# Antibody Fv variants against a Pseudomonadota DNA-binding protein

The target is a DNA-binding protein from Pseudomonadota.

Target sequence: MDIPTYITLSEARNELSSIGVVLSDRQIKRAADKDAQGKRKLPFFVDPLTGTLKIEKGALVAAYRKLQVEAENNLQE

Starting Fv, numbered sequentially along each chain: VH: EVTLKESGPALVKPTQTLTLTCTFSGFPFNAQFLLIGWIRQPPGKALEWLANIAANDEKYYNPSLKNRLTISKDTSKNQVVLTMTNMDPVDTATYYCAKALFLTLDVWGQGTMVTVSS VL: DIQMTQSPSSLSASVGDRVTITCLASEDVDYQLAWYQQKPGKAPKLLIIAISYLDSGVPSRFSGSGSGTDYTLTISSLQPEDFATYYCQQSRSYPWTFGGGTKVEIK

The predicted pose of the binder on its target:
């Protein structure tokens, strides 16, 4: 059974930075928070033990990649 | 749509220098998380990574091909160029360029076959 | 350098079979493991990023799993269009390295 690696908001910011995506604390927080429709841009969840936002490392990169691909497609017009 | 296309000679003699050009379109090559890379595949054999170049001009080379590879870009022409010196028959392969997004090769060119023989 | 050892090097299977391909890394690659499919005469096509995340348009019969050094690509019910060569690839460290490939052939 595979054991995913779950990371905090600040660790996620660092991980994105290591692959060339530089976000401010406010930018990563905004992507992690629920929007007006109750949805999060990145698949963060509240850790029931700590009450803090967590995300799985692979999910972070996969979700951000999906957003980037969508942005690239929209710019071709 | 993102596309990449390799161009260069189909036949090169031993000791000559190979120059391959990758012409790409459909994305702005302007972010650090975007790389253009070169990968080769000898007939019937596995893929071998050669080099990457980033939009900020950072360059990464396979050390097994020491001092034979040079990668460069011309952003005004949407081109990346690979130069490989001292070609040998073992370098006969299909050469691919590919776009890497977040360190994953997500779009590949069709490849160009380069044969090295006397 | 991180060596990627893929097994088997080839296999024969029938349509509908469950196929499992293994990739062993010489060091931990964290989440930075991808899978590619290549048909004869064609460029490789990205299937899976970050161990287990399907690229857009990839059928759900493909799945990836693993951690540390041991990784698996599974095709739950092999289809005619799945006969191809499959490669794993790590991007944890330079040089980027591929597995030796697994050729999936019709039985």
């Amino acid at each position: 059974m595979d054991i995913p690696t779950y990371i905090t908001l600040s660790e996620a910011r660092n991980e994105l930075s290591s692959i060339g995506v530089v976000l401010s604390d406010r930018q990563i927080k905004r992507a992690a928070d629920k929007d007006a429709q109750g949805k999060r841009k990145l698949p963060f969840f509240v850790d029931p033990l700590t009450g803090t936002l967590k995300i799985e490392k692979g999910a972070l990169v996969a979700a951000y990649r999906k957003l980037q691909v969508e942005a690239e497609n929209n710019l071709q017009e | 749509e993102v596309t990449l296309k390799e161009s260069g000679p189909a036949l090169v003699k031993p000791t000559q220098t190979l120059t391959l050009t990758c012409t790409f379109s459909g994305f702005p090559f302007n972010a650090q998380f975007l790389l253009i890379g070169w990968i080769r595949q000898p007939p019937g054999k596995a893929l071998e990574w050669l080099a990457n170049i980033a939009a900020n001009d950072e360059k990464y080379y396979n050390p097994s091909l020491k001092n034979r590879l040079t990668i460069s870009k011309d952003t005004s022409k949407n081109q990346v160029v690979l130069t490989m010196t001292n070609m040998d028959p073992v370098d006969t392969a299909t050469y691919y360029c590919a776009k890497a997004l977040f360190l994953t090769l997500d779009v590949w060119g069709q490849g160009t076959m380069v044969t090295v023989s006397s | 350098d991180i060596q990627m050892t893929q097994s088997p090097s080839s296999l024969s299977a029938s349509v509908g079979d469950r196929v499992t391909i293994t990739c062993l890394a010489s060091e931990d690659v964290d989440y930075q493991l991808a899978w590619y499919q290549q048909k004869p005469g064609k460029a490789p096509k990205l299937l899976i990023i970050a161990i287990s995340y399907l690229d857009s348009g990839v059928p759900s019969r493909f799945s990836g799993s693993g951690s540390g050094t041991d990784y698996t690509l599974t095709i739950s019910s092999l289809q005619p269009e799945d006969f191809a060569t499959y490669y794993c690839q790590q991007s944890r460290s330079y040089p980027w390295t591929f597995g030796g490939g697994t050729k999936v052939e019709i039985k």

All structures and outcomes here come from computational predictions assessed at the interface, not from measurements.

## Heavy chain, F to V at position 33

Heavy F33, in CDR-H1, rests against target G20, V21 and Q68. Swapping it for V ranks worse than the starting design, which remains the reference, the best design so far. The calculation cannot place V33 reliably, but a short, branched side chain probably covers less of this surface than the ring does.

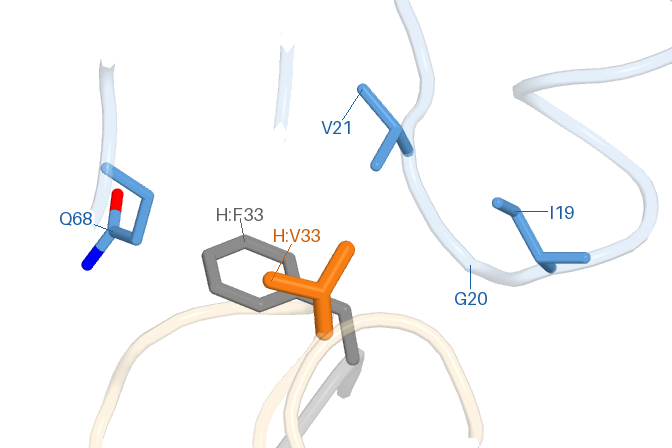
Heavy F to V at position 33, with the old side chain in gray, the new one in orange, and target I19, G20, V21 and Q68 in blue. Throughout, dashed lines are the polar contacts of just the one model drawn; only those that persist from model to model count as bonds in the text.

## Light chain, Y to H at position 53

In CDR-L2, light Y53 lies over target G58, A59 and A62 and hydrogen-bonds to target E56 and the A59 backbone. With H in its place, the ranking is about the same, and the reference stands. H53 reproduces these contacts, suggesting that another polar ring can do the same job. Elsewhere, heavy F102 loses target Q68 and heavy L103 loses target I19.

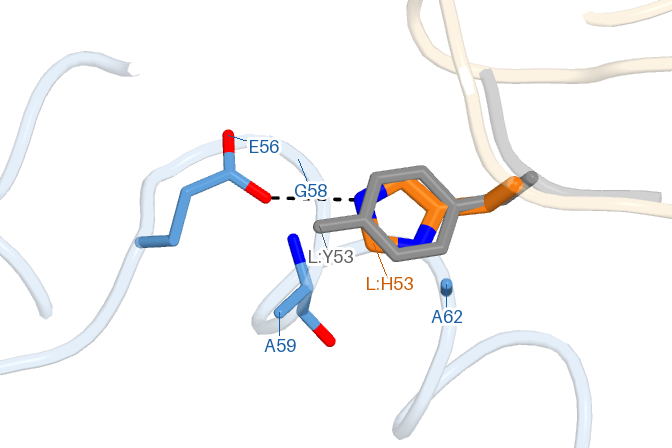
Light Y to H at position 53, beside target E56, G58, A59 and A62.

## Light chain, I to Q at position 49

This variant puts Q in place of light I49, a framework residue touching target A62 and R65. The predicted effect is negative. The position of Q49 is uncertain, though a polar amide may be a poorer match for the methyl group of target A62 and the hydrocarbon stem of target R65.

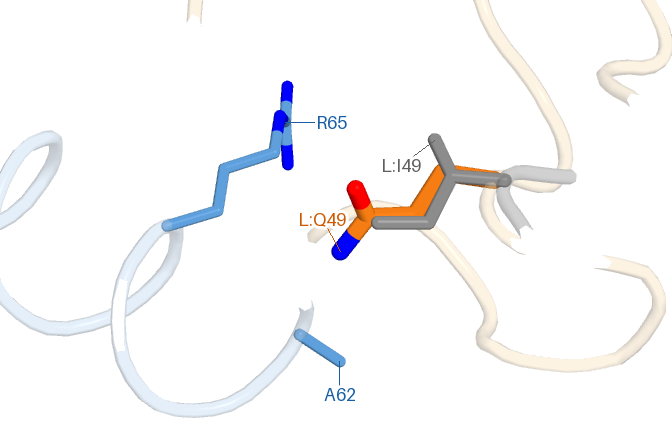
Light I to Q at position 49, with target A62 and R65.

## Light chain, S to R at position 52

Light S52, in CDR-L2, has no consistent contact with the target. A swap to R is favored by the calculation, and the variant becomes the reference. R52 forms salt bridges with target D2 and E56, while light S67 gains a hydrogen bond to the target M1 backbone and a contact with target I3. The long, positive side chain appears to reach acidic groups that serine cannot.

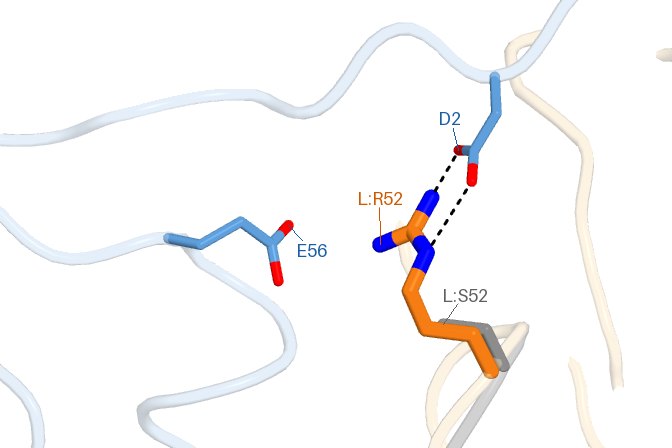
Light S to R at position 52, with target D2 and E56.

## Light chain, Y to T at position 31

Light Y31, in CDR-L1, hydrogen-bonds to target E15 and lies against target E15, K57, G58 and V61. Replacing it with T is predicted to diminish binding. T31 touches only target K57, and light S67 loses target I3. Threonine has a hydroxyl too, but is probably too short to reach the acid or cover the patch.

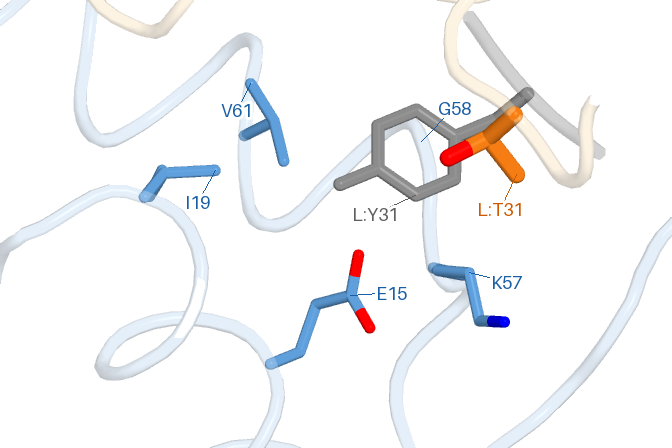
Light Y to T at position 31, among target E15, K57, G58 and V61.

## Heavy chain, F to D at position 27

In the reference, heavy F27 of CDR-H1 leans against target E72. The variant with D here ranks worse. D27 finds no lasting partner, and the heavy G26 hydrogen bond to target Q76 and the heavy F102 contact with target Q68 disappear. A close approach of like charges between heavy D106 and target E72 also goes, but that relief apparently does not offset the lost contacts.

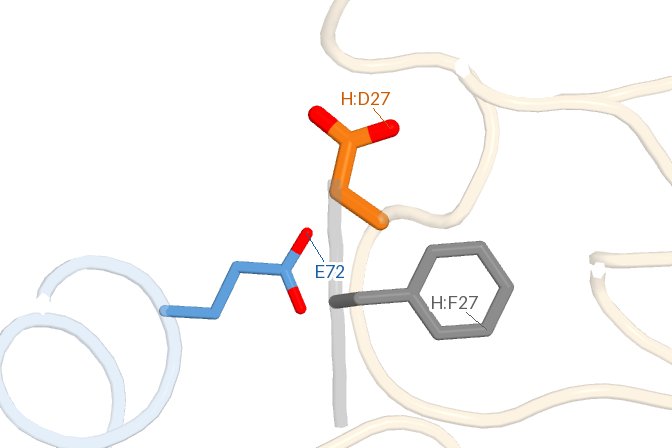
Heavy F to D at position 27, near target E72.

## Light chain, Y to T at position 53

Here T replaces light Y53, whose contacts span target E56, G58, A59 and A62. The calculation disfavors the swap. T53 retains only target A62, without the hydrogen bonds to target E56 and the A59 backbone, and heavy F102 loses target Q68. Since H is tolerated here, the site seems to need a polar side chain with the reach of a ring.

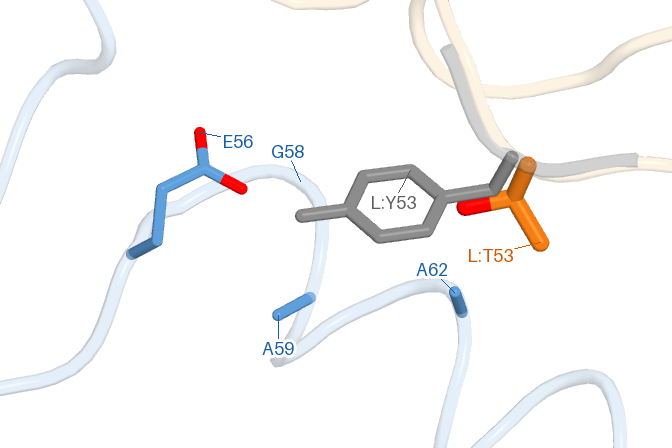
Light Y to T at position 53, with target E56, G58, A59 and A62.

## Heavy chain, F to M at position 102

Heavy F102, in CDR-H3, sits among target I19, V21, Y64, R65 and Q68. Exchanging it for M is predicted to boost binding, and the swap joins light R52 in the reference. M102 gives up target Q68, reaches target V61 and keeps the other contacts. A flexible, nonpolar side chain may fit this largely hydrophobic pocket more closely than a rigid ring.

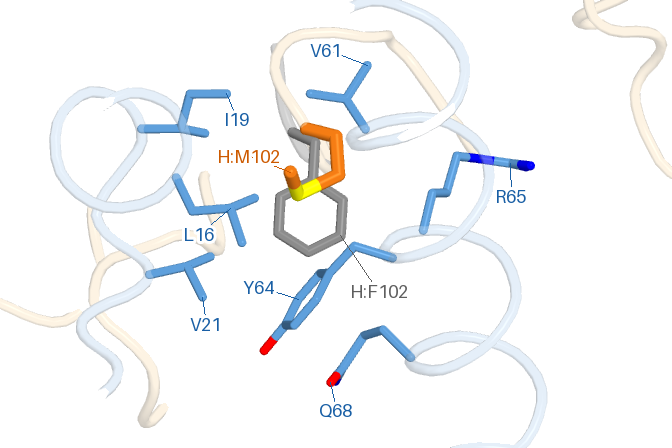
Heavy F to M at position 102, among target I19, V21, V61, Y64, R65 and Q68.

## Heavy chain, G to S at position 26

The backbone of heavy G26, in CDR-H1, hydrogen-bonds to target Q76. The predicted effect of a swap to S is neutral, so G stays. S26 keeps the bond and also rests against target Q76. A backbone bond needs no particular side chain, which may explain the tolerance.

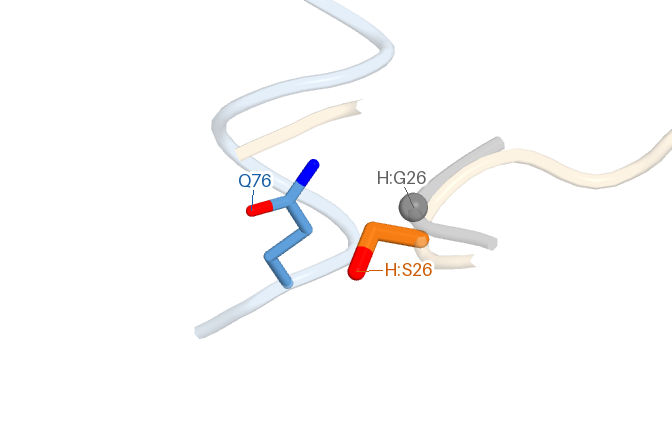
Heavy G to S at position 26, beside target Q76.

## Heavy chain, M to N at position 102

This swap puts N in place of heavy M102, which contacts target I19, V21, V61, Y64 and R65. The variant ranks far worse. N102 hydrogen-bonds to the target V61 backbone and still touches target I19, V61 and R65, but loses V21 and Y64. Light Y53 also picks up a bond to the target A59 backbone. The added bonds probably cannot repay the cost of burying a short, polar side chain among hydrophobic ones.

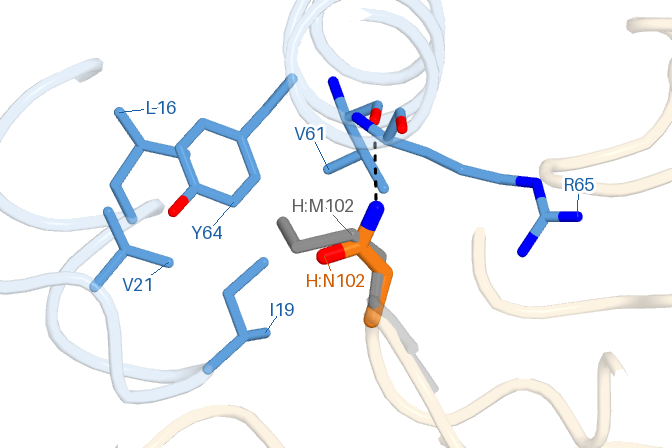
Heavy M to N at position 102, among target I19, V21, V61, Y64 and R65.

## Heavy chain, L to E at position 101

Heavy L101, in CDR-H3, lies along a target helix at R65 and Q68. A swap to E has a strongly negative predicted effect. E101 cannot be placed with confidence, so its contacts offer no explanation. The site may need nonpolar packing, and an acid could be repelled by target E72 despite the positive R65 nearby.

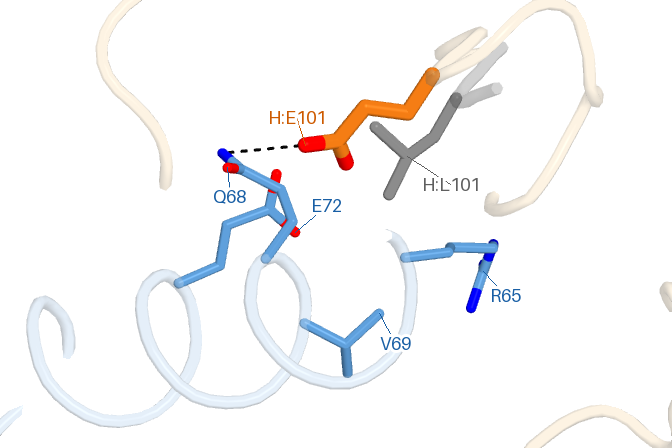
Heavy L to E at position 101, with target R65, Q68, V69 and E72.

## Light chain, Y to H at position 31

H now replaces light Y31, which covers target E15, K57, G58 and V61 and hydrogen-bonds to E15. The calculation strongly disfavors this variant. H31 keeps a hydrogen bond to target E15, but its packing shrinks to target K57 alone. The bond seems insufficient without the coverage of the larger ring.

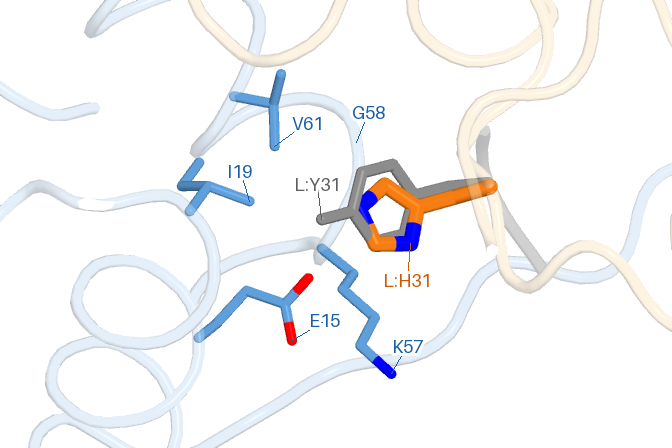
Light Y to H at position 31, with target E15, K57, G58 and V61.

## Light chain, Y to L at position 31

This variant swaps light Y31 for L at the same patch of target E15, K57, G58 and V61. Binding is predicted to diminish sharply. No dependable placement emerges for L31, so the cause is uncertain, but hydrophobic character alone does not appear to replace a flat ring bearing a hydroxyl.

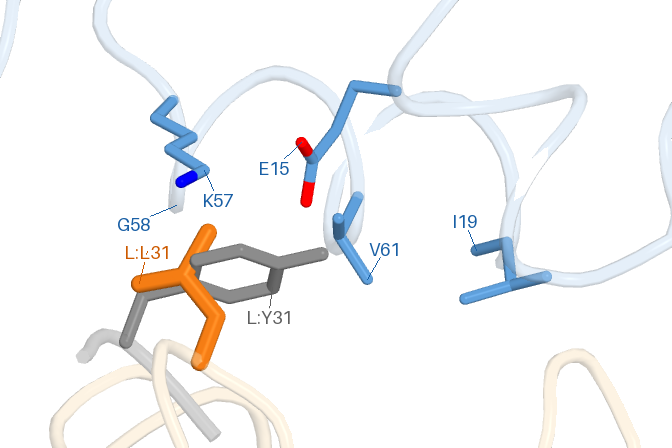
Light Y to L at position 31, near target E15, K57, G58 and V61.

## Heavy chain, Q to H at position 32

Heavy Q32, in CDR-H1, touches a target loop at G20. Swapping it for H leaves the ranking essentially unchanged, and the reference keeps Q. H32 holds the contact and adds a hydrogen bond to the target G20 backbone, which may do little more than replace a bond to water.

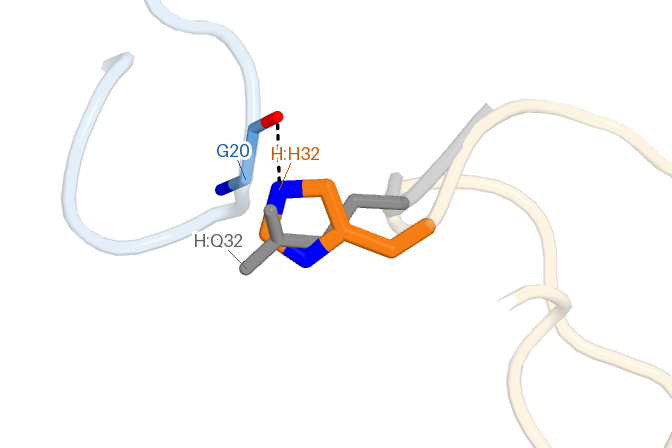
Heavy Q to H at position 32, beside target G20.

## Light chain, Q to K at position 32

Light Q32, in CDR-L1, makes no persistent contact with the target. With K here the variant ranks better and becomes the reference, retaining light R52 and heavy M102. K32 forms a salt bridge with target E15, the acid that light Y31 already engages. This charge pairing probably accounts for the gain, even though the backbone bond from heavy E1 to target Q76 is lost.

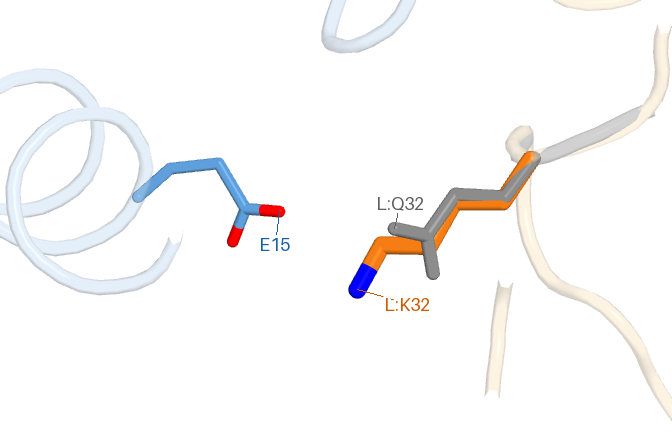
Light Q to K at position 32, with target E15.

## Heavy chain, Y to D at position 60

Heavy Y60, in CDR-H2, has no regular partner on the target. The calculation is indifferent to a swap to D, which is not carried forward. D60 does not engage the target either, so the position probably lies too far from the interface to matter.

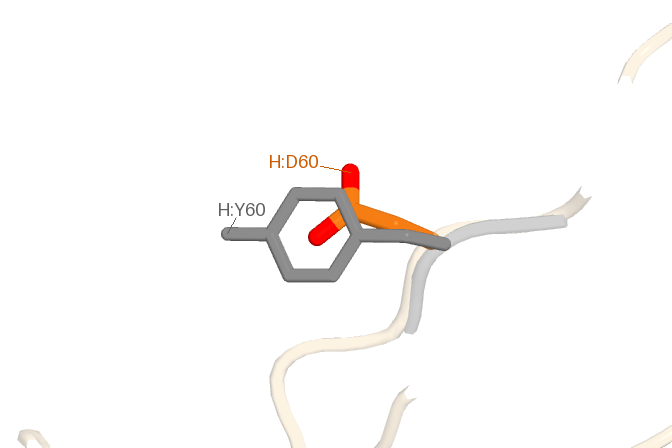
Heavy Y to D at position 60, with no target residue close enough to be drawn.

## Light chain, Y to E at position 31

Here E takes the place of light Y31 and its contacts with target E15, K57, G58 and V61. The predicted effect is strongly negative. E31 touches target K57 and hydrogen-bonds to the G58 backbone, but sits close to the like charge of target E56. Packing is also lost between light D30 and target K57, light S65 and target D2, and light S67 and target I3. Repulsion likely compounds the loss of the ring.

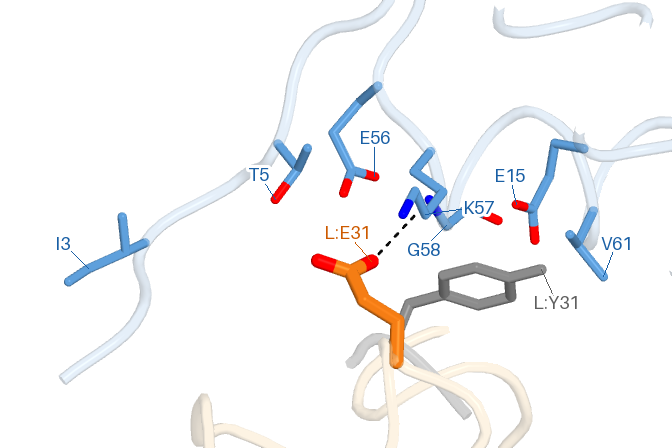
Light Y to E at position 31, among target E15, E56, K57, G58 and V61.

## Light chain, Y to F at position 31

Swapping light Y31 for F removes only the hydroxyl, which hydrogen-bonds to target E15. The variant ranks worse. F31 still lies against target E15, K57, G58 and V61, but lacks the bond. Elsewhere, heavy F33 gains target Y64 and light S67 loses target I3. Because the ring's contacts survive, the hydroxyl appears to make a contribution of its own.

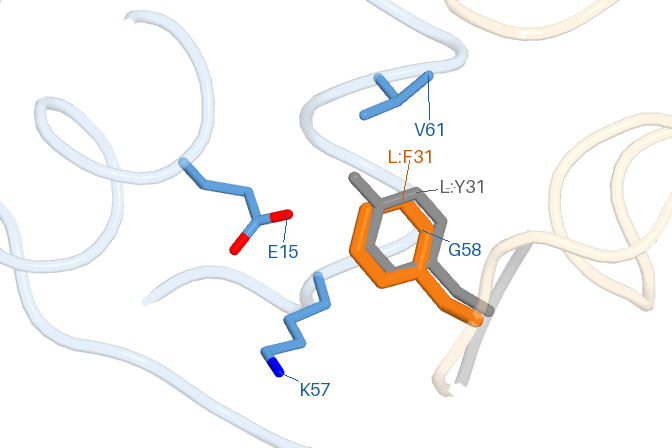
Light Y to F at position 31, with target E15, K57, G58 and V61.

## The final design and what the predictions favor

The best design carries light S to R at position 52, heavy F to M at position 102 and light Q to K at position 32. It ranks far better than the start, and its interface is predicted with confidence.

Final sequence: VH: EVTLKESGPALVKPTQTLTLTCTFSGFPFNAQFLLIGWIRQPPGKALEWLANIAANDEKYYNPSLKNRLTISKDTSKNQVVLTMTNMDPVDTATYYCAKALMLTLDVWGQGTMVTVSS VL: DIQMTQSPSSLSASVGDRVTITCLASEDVDYKLAWYQQKPGKAPKLLIIAIRYLDSGVPSRFSGSGSGTDYTLTISSLQPEDFATYYCQQSRSYPWTFGGGTKVEIK

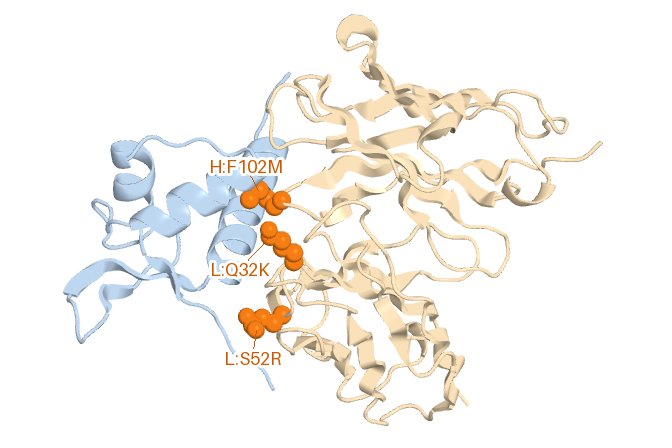
The whole final complex, with the target in pale blue, the binder in pale orange and the side chains that differ from the start as orange spheres.

On the heavy chain, the predictions favor nonpolar side chains facing the target's hydrophobic pocket and the adjoining helix. At heavy position 102, flexible M ranks above F and far above N among target I19, V21, V61 and Y64. Heavy L101, F33 and F27 supply the surrounding packing, and each ranks above the replacement tried.

On the light chain, the predictions favor rings that both cover the surface and form hydrogen bonds. Y outranks every alternative tried at light position 31, Y or H serves at light position 53, and nonpolar I is preferred to Q at light position 49. Long, positive side chains are favored opposite the target's acids, with light R52 facing target D2 and E56 and light K32 facing target E15. The final model also pairs heavy K99 with target E72, heavy D106 and light D55 with target R65, and light D30 with target K57, though no variant tests these salt bridges.

The calculation argues against a small polar residue at heavy position 102, acids at heavy positions 27 and 101 or light position 31, and short side chains in place of the contacting rings. An added hydrogen bond or light contact, as at heavy positions 32 and 26, brings no clear predicted gain. What the predictions favor for this target is well-fitted nonpolar packing, flanked by polar rings and complementary charges.